Reworking a nanobody against a cyanobacterial DUF4258 protein

The target is a DUF4258 domain-containing protein from Cyanophyceae: MNQQPDYQVEKTALIKELSLLGIKHTPEKIVRIARQPDGKIVFLEEGNTEAGLQHILENHFDQFTDVGIEPHQIPDAVIAAVTQGRIVGYQGRKKTRLIYEVSFNSKIHYIAVTISNNGYIVGANPRTSP

The starting binder is a nanobody: EVQLVESGGGVVQPGRSLRLSCAASGFPILLFNMHWVRQAPGKGLEWIGNINVLRKTNYNPSLKSLVTISRDDSTNTLYLQMNSLRAEDTAIYYCARSLSIRSPGNISYLDSWGKGTLVTVSS

Backbone model:
């Protein structure tokens, strides 16, 4: 969650920017929010069984644990992937789930992430290879 | 700093109900497994139950009919509802957390504990 003093200020500013851009979101449910290198805001909400953090946990918590990412670290790992990772592939027919190579917990991880057009992080799963 | 502060303890008559609270700070409880443990006078620690990151509850079978664990992620607070209290429920009640969902009843995996709140069931 909040890892440094300035994150709460940045989170507040980014949430305000989502509102100014007319991007649908639930501010009190945002677990993590960040800006990608190209300027796009991405955000992970608590979600439900179909999208967001709850969806990721219900479907993939054990897969994340198996690669060394505990459930409480998943939000940070997913944000790290999409803000600091290198795109190395994709999944799905429409190529909408990109596979990111990222260093996390001193280990290289491959994390596939689906981000909607408006920046909502829909889902994520770890992989053992690109 | 991770902190867990229990409250709601006190003296209560047998047969009554009591709700304990645990205020968590320094971490969001929605990302962790949260537990209740108790210690009766002169006894060892007894795991009561937990609510895990998937919001699923697990209970000590001997206590399952008497307790309910819930949490409010917006206030970062864990709750223990106890019903039909008996003299043997007199204990210090602790709130604790764990990082893994595996082995929920194994108290050796609890990495952070509160100071406890005393519940005395007495006439």
């Amino acid at each position: 969650m909040n890892q440094q003093p300035d994150y709460q200020v940045e989170k507040t500013a980014l949430i305000k920017e989502l509102s100014l851009l007319g991007i649908k979101h639930t501010p009190e449910k945002i677990v993590r929010i960040a800006r990608q290198p190209d300027g796009k805001i991405v955000f992970l909400e608590e979600g439900n069984t179909e999208a967001g953090l709850q969806h990721i946990l219900e479907n993939h918590f054990d897969q994340f644990t198996d690669v060394g990412i505990e459930p409480h670290q998943i939000p940070d790992a997913v944000i790290a992937a999409v803000t600091q990772g290198r795109i190395v592939g994709y999944q799905g027919r429409k190529k909408t789930r990109l596979i990111y190579e990222v260093s996390f917990n001193s280990k290289i991880h491959y994390i596939a992430v689906t981000i909607s057009n408006n920046g909502y992080i829909v889902g994520a799963n770890p992989r053992t290879s690109p | 700093e991770v902190q867990l502060v229990e409250s709601g303890g006190g003296v209560v008559q047998p047969g009554r109900s009591l709700r304990l609270s645990c205020a968590a700070s320094g971490f969001p409880i929605l990302l962790f497994n949260m537990h209740w443990v108790r210690q009766a006078p002169g006894k060892g620690l007894e795991w009561i139950g937990n609510i895990n990151v998937l919001r699923k509850t697990n209970y000590n079978p001997s206590l399952k009919s008497l307790v309910t664990i819930s949490r409010d992620d917006s206030t970062n607070t864990l709750y223990l509802q106890m019903n039909s209290l008996r003299a043997e429920d007199t204990a210090i009640y602790y709130c604790a957390r764990s990082l893994s969902i595996r082995s929920p009843g194994n108290i050796s995996y609890l990495d952070s504990w509160g100071k406890g709140t005393l519940v005395t069931v007495s006439s």

The site is mostly helical. The binder's CDR1 loop lies against target Glu46, His72 and Pro75, CDR2 covers target Leu57, Glu58 and Phe61, and CDR3 reaches target Phe61, Asp66 and His72. Numbering is sequential along each chain, and residues are the binder's unless marked as the target's.

Every structure here is predicted, and binding outcomes are inferred from those structures without measurement. Each round modifies the incumbent, the best design so far, and only an improvement replaces it.

Problem: What do F32W in CDR1 and I101S in CDR3 do?

Solution: They are expected to help, and both are kept. Trp32 rests against target His72, as phenylalanine did. Position 101 trades a hydrophobic contact with target Phe61 for a hydrogen bond to target Glu70, a natural partner for a hydroxyl. Either substitution could account for the gain.

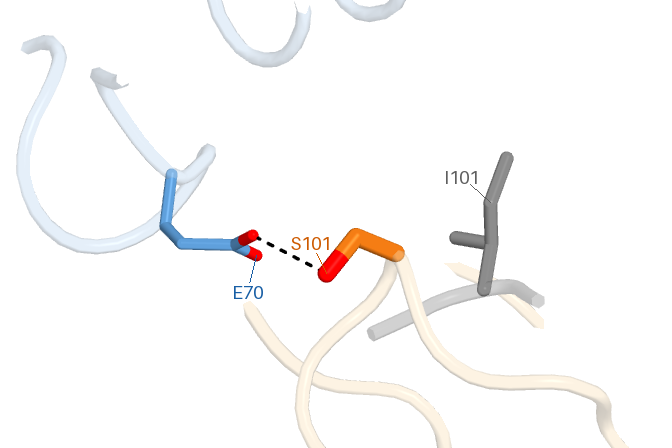
I101S beside target Glu70, with the old binder laid onto the new pose, the old side chain gray, the new one orange and the target blue. Here and below, any dashes link polar atoms that lie close in one sampled model; the text goes by what most predictions agree on, which may be fewer bonds.

Problem: How does the binder fare with L31F in CDR1 and S100K in CDR3?

Solution: It is expected to be far weaker. Leu31 sat among target Leu53, His72 and Pro75, while Ser100 hydrogen-bonded to target Glu70. Larger side chains may crowd these spots, but the variant cannot be placed reliably.

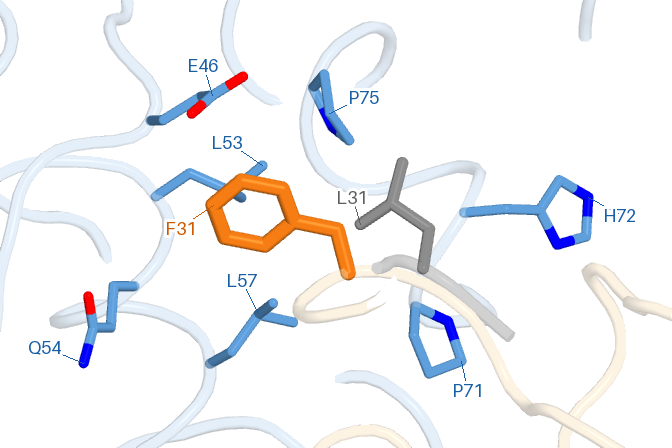
L31F among target residues including Leu53, Leu57, His72 and Pro75.

Problem: What about L31Y with L54Y in CDR2?

Solution: This pair is expected to hurt badly. Both leucines occupied largely hydrophobic surfaces, with Leu54 against target Leu57, Glu58 and Phe61. Tyrosine may be too bulky or polar, though no dependable pose shows why.

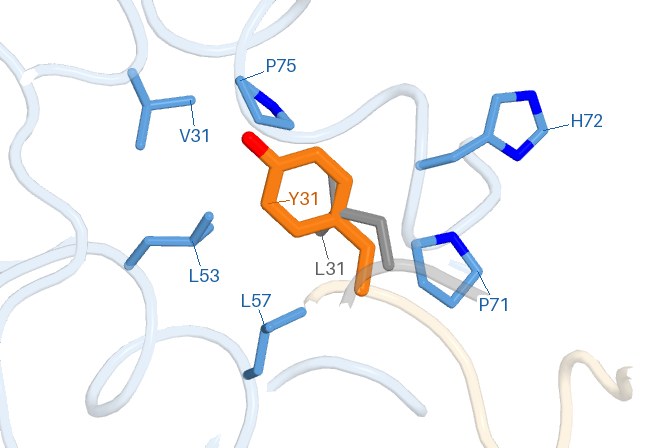
L31Y with nearby target residues, including Leu53, His72 and Pro75.

Problem: What follows from N33S in CDR1 and L99P in CDR3?

Solution: A stronger binder is expected, and it becomes the incumbent. Position 33 has no lasting contact either way, and Pro99 only grazes target Glu70, Pro71 and His72, where leucine leaned on that glutamate. Proline may stiffen the loop usefully, but the contacts do not explain the gain.

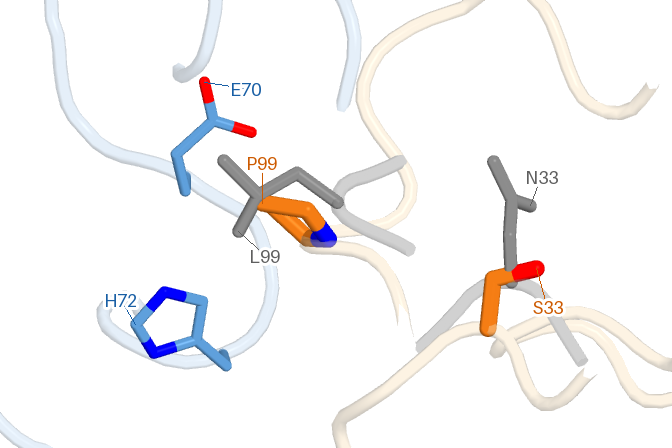
L99P and N33S with target Glu70 and His72.

Problem: How do W32V and the CDR3 substitution R102K compare with the incumbent?

Solution: They are expected to weaken binding greatly, and the pose becomes uncertain. Valine removes the ring that met target His72. Lysine keeps the charge that paired Arg102 with target Asp66, but has different reach and hydrogen-bonding geometry. Their effects cannot be separated.

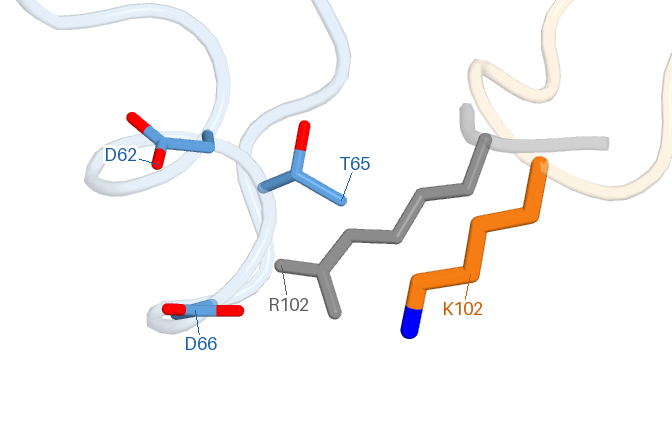
R102K near target Asp62, Thr65 and Asp66.

Problem: What does Y109A in CDR3 do?

Solution: It is expected to help and is carried forward. Neither side chain steadily touches the target, yet Arg102 gains a salt bridge to target Asp62 and Ser101 meets target Phe61. Removing the ring perhaps lets the loop settle differently.

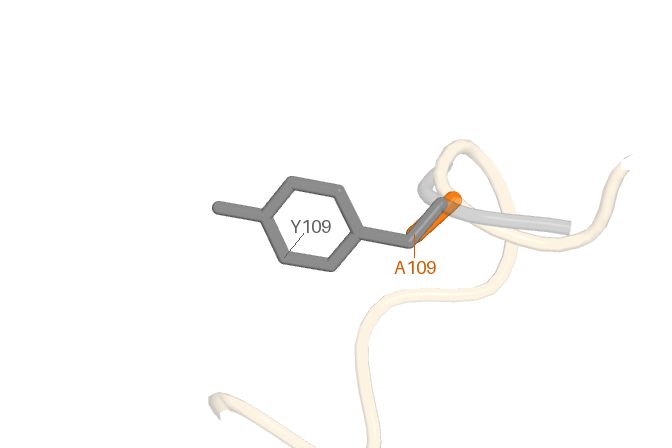
Y109A, with no target residue close enough to draw.

Problem: What is the effect of R102M?

Solution: The variant is expected to be a weaker binder. Arginine formed salt bridges with target Asp62 and Asp66, hydrogen-bonded to the former's backbone and lay against target Thr65. Methionine keeps none of this, and the pose shifts, suggesting that this acidic patch needs a positive partner.

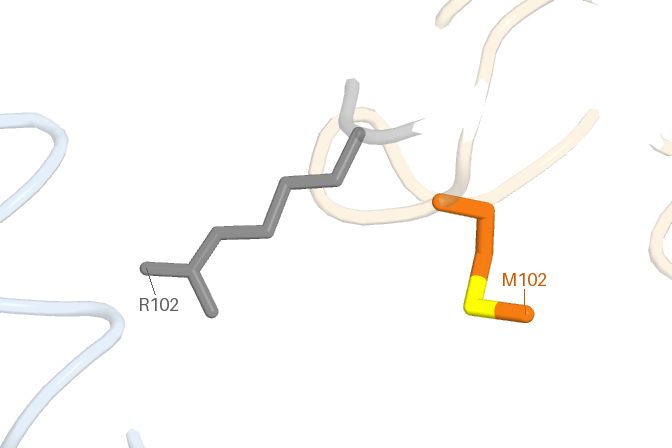
R102M, with the old binder laid onto the new pose and no target residue within drawing range.

Problem: How does G26F in CDR1 fare?

Solution: It is expected to make little difference, so the incumbent stays. Glycine only brushed target Met1, and the added ring finds no stable partner.

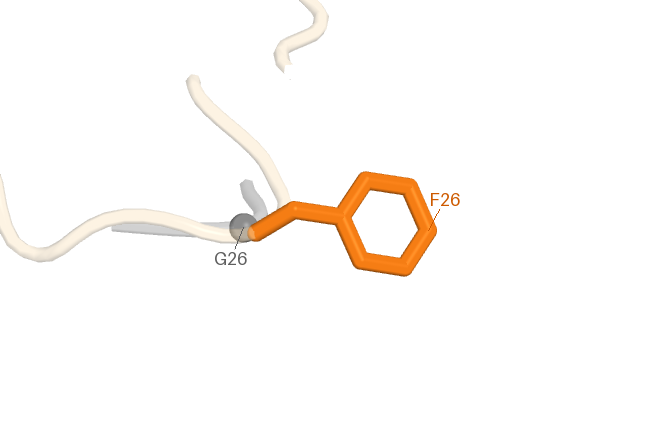
G26F, with no target residue near enough to show.

Problem: What happens with S100I and S108G, both in CDR3?

Solution: Together they are expected to hurt. Position 100 still just skims target Glu70, and position 108 has no steady contact before or after. Ser101 even gains hydrogen bonds to that glutamate, so the contacts leave the decline unexplained.

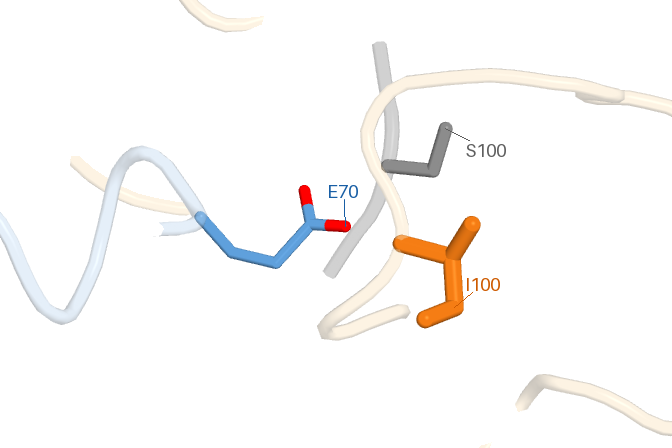
S100I beside target Glu70.

Problem: What comes of combining W32Y, P99L and the CDR3 substitution I107F?

Solution: Much weaker binding is expected. Tyr32 and Leu99 both lie against target His72, position 107 remains unengaged, and Ser101 leaves target Phe61 for target Glu70 and Pro71. Losing tryptophan's broad ring or proline's rigidity may matter, but neither is isolated here.

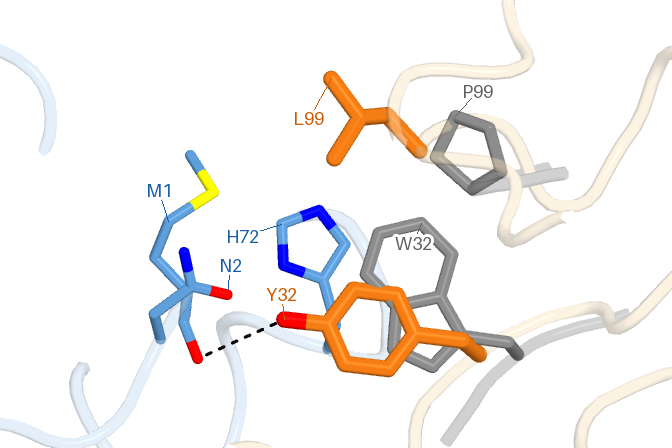
W32Y and P99L with target Met1, Asn2 and His72.

Problem: Do L31S and P99K help or hurt?

Solution: They are expected to hurt. Both new residues hydrogen-bond to target His72 through backbone atoms, but leucine's packing against target Leu53, His72 and Pro75 disappears. The binder shifts, and Leu54 loses target Leu57. The polar bonds apparently cannot replace the hydrophobic fit.

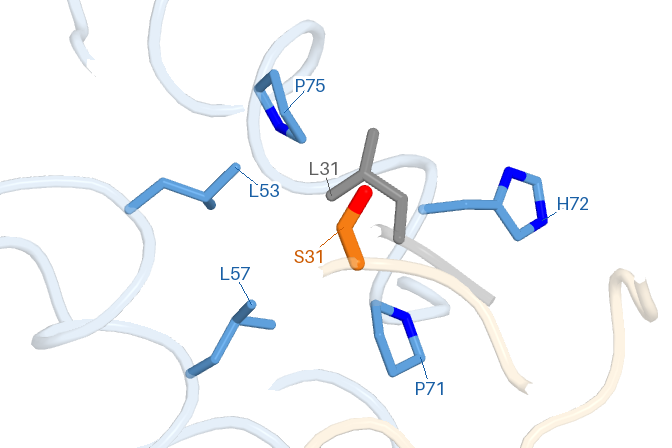
L31S among target Leu53, Leu57, Pro71, His72 and Pro75.

Problem: What does W32H do on its own?

Solution: It is expected to give a far weaker binder. Histidine still meets target His72, while Ser101 loses target Phe61. Merely keeping a ring there seems insufficient, and tryptophan's larger, less polar surface probably matters.

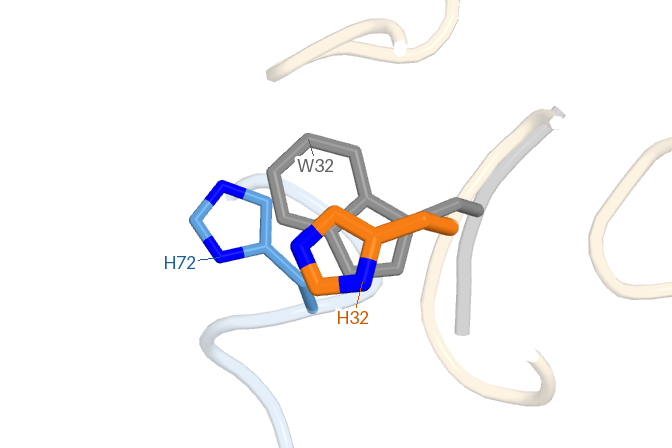
W32H beside target His72.

Problem: How do L54F and R102L turn out?

Solution: They are expected to hurt severely. Phe54 keeps leucine's contacts with target Leu57, Glu58 and Phe61, whereas Leu102 abandons the acidic patch. The R102M result makes arginine's loss a likely cause, though phenylalanine may contribute.

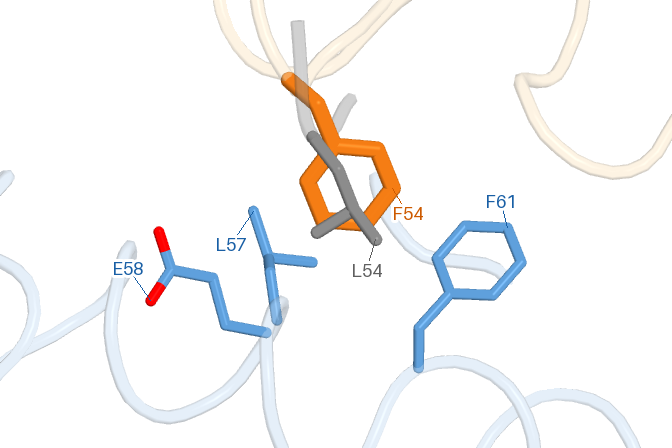
L54F against target Leu57, Glu58 and Phe61.

Problem: What about S101L alone?

Solution: This binder is expected to be much weaker. Leucine retains target Phe61 and adds target Pro71, but neighboring Arg102 loses its hold on target Asp62 and Thr65. The extra bulk seems to displace a more valuable residue.

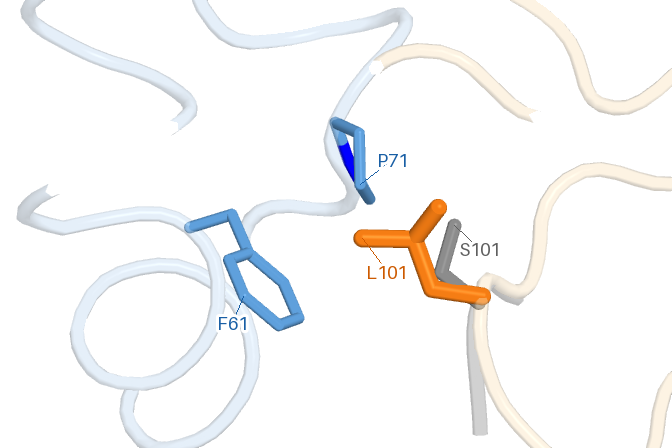
S101L with target Phe61 and Pro71.

Problem: What results from L30K in CDR1, N52R in CDR2 and S100I?

Solution: The combination is expected to help greatly and becomes the incumbent. Where Leu30 simply rested on target Glu46, Lys30 forms a salt bridge. Position 52, previously unengaged, grazes target Phe61, and position 100 stays marginal at target Glu70. Elsewhere, Leu31 gains target Leu57, Lys56 reaches target Phe61, and Pro99 makes a backbone hydrogen bond to target His72. The new charge pair is a plausible explanation, but it is never tested alone.

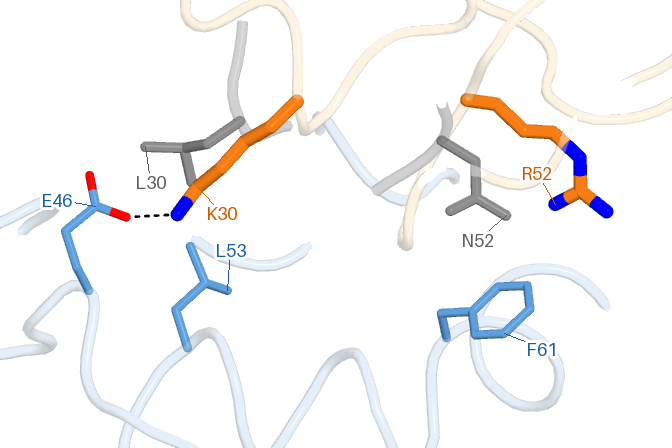
L30K and N52R with target Glu46, Leu53 and Phe61.

Problem: What do R52L and R102D do?

Solution: They are expected to hurt heavily. Neither new residue holds a target contact. Asp102 puts negative charge where arginine paired with target Asp62 and Asp66, so repulsion probably compounds the lost salt bridges.

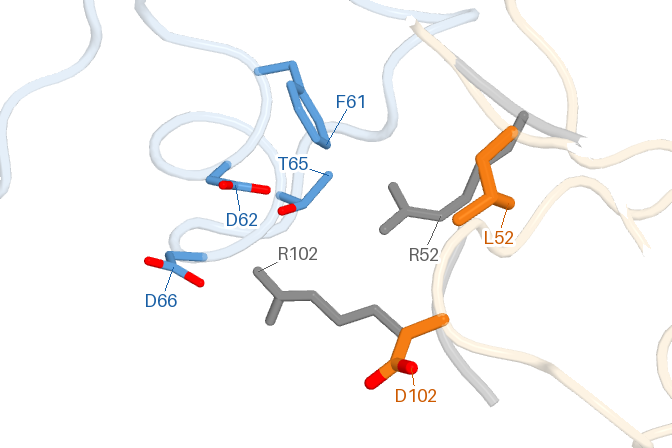
R102D and R52L with target Phe61, Asp62, Thr65 and Asp66.

The best design carries L30K, F32W, N33S, N52R, L99P, S100I, I101S and Y109A. Its interface is confidently predicted, and it is expected to be a far stronger binder than the start.

Its sequence is: EVQLVESGGGVVQPGRSLRLSCAASGFPIKLWSMHWVRQAPGKGLEWIGNIRVLRKTNYNPSLKSLVTISRDDSTNTLYLQMNSLRAEDTAIYYCARSPISRSPGNISALDSWGKGTLVTVSS

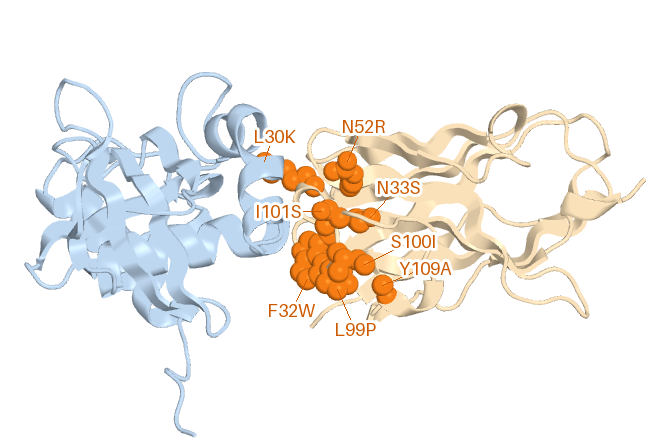
The final complex, with the target pale blue, the binder pale orange and side chains that differ from the start as orange spheres.

Against this target, the predictions favor a hydrophobic center flanked by positive charges. Arg102 serves target Asp62 and Asp66, and Lys30 pairs with target Glu46. Leu31, Val53 and Leu54 cover the surface around target Leu53, Leu57 and Phe61, while Trp32 offers a broad ring to target His72. In CDR3, the predictions favor a small Ser101 that can hydrogen-bond to target Glu70, alanine over tyrosine at 109 and, less certainly, proline at 99.

They disfavor neutral or acidic replacements for Arg102, smaller side chains at 32 and hydrophobic bulk at 101. Aromatic or polar replacements for Leu31 also look risky, although each was tried only alongside another substitution.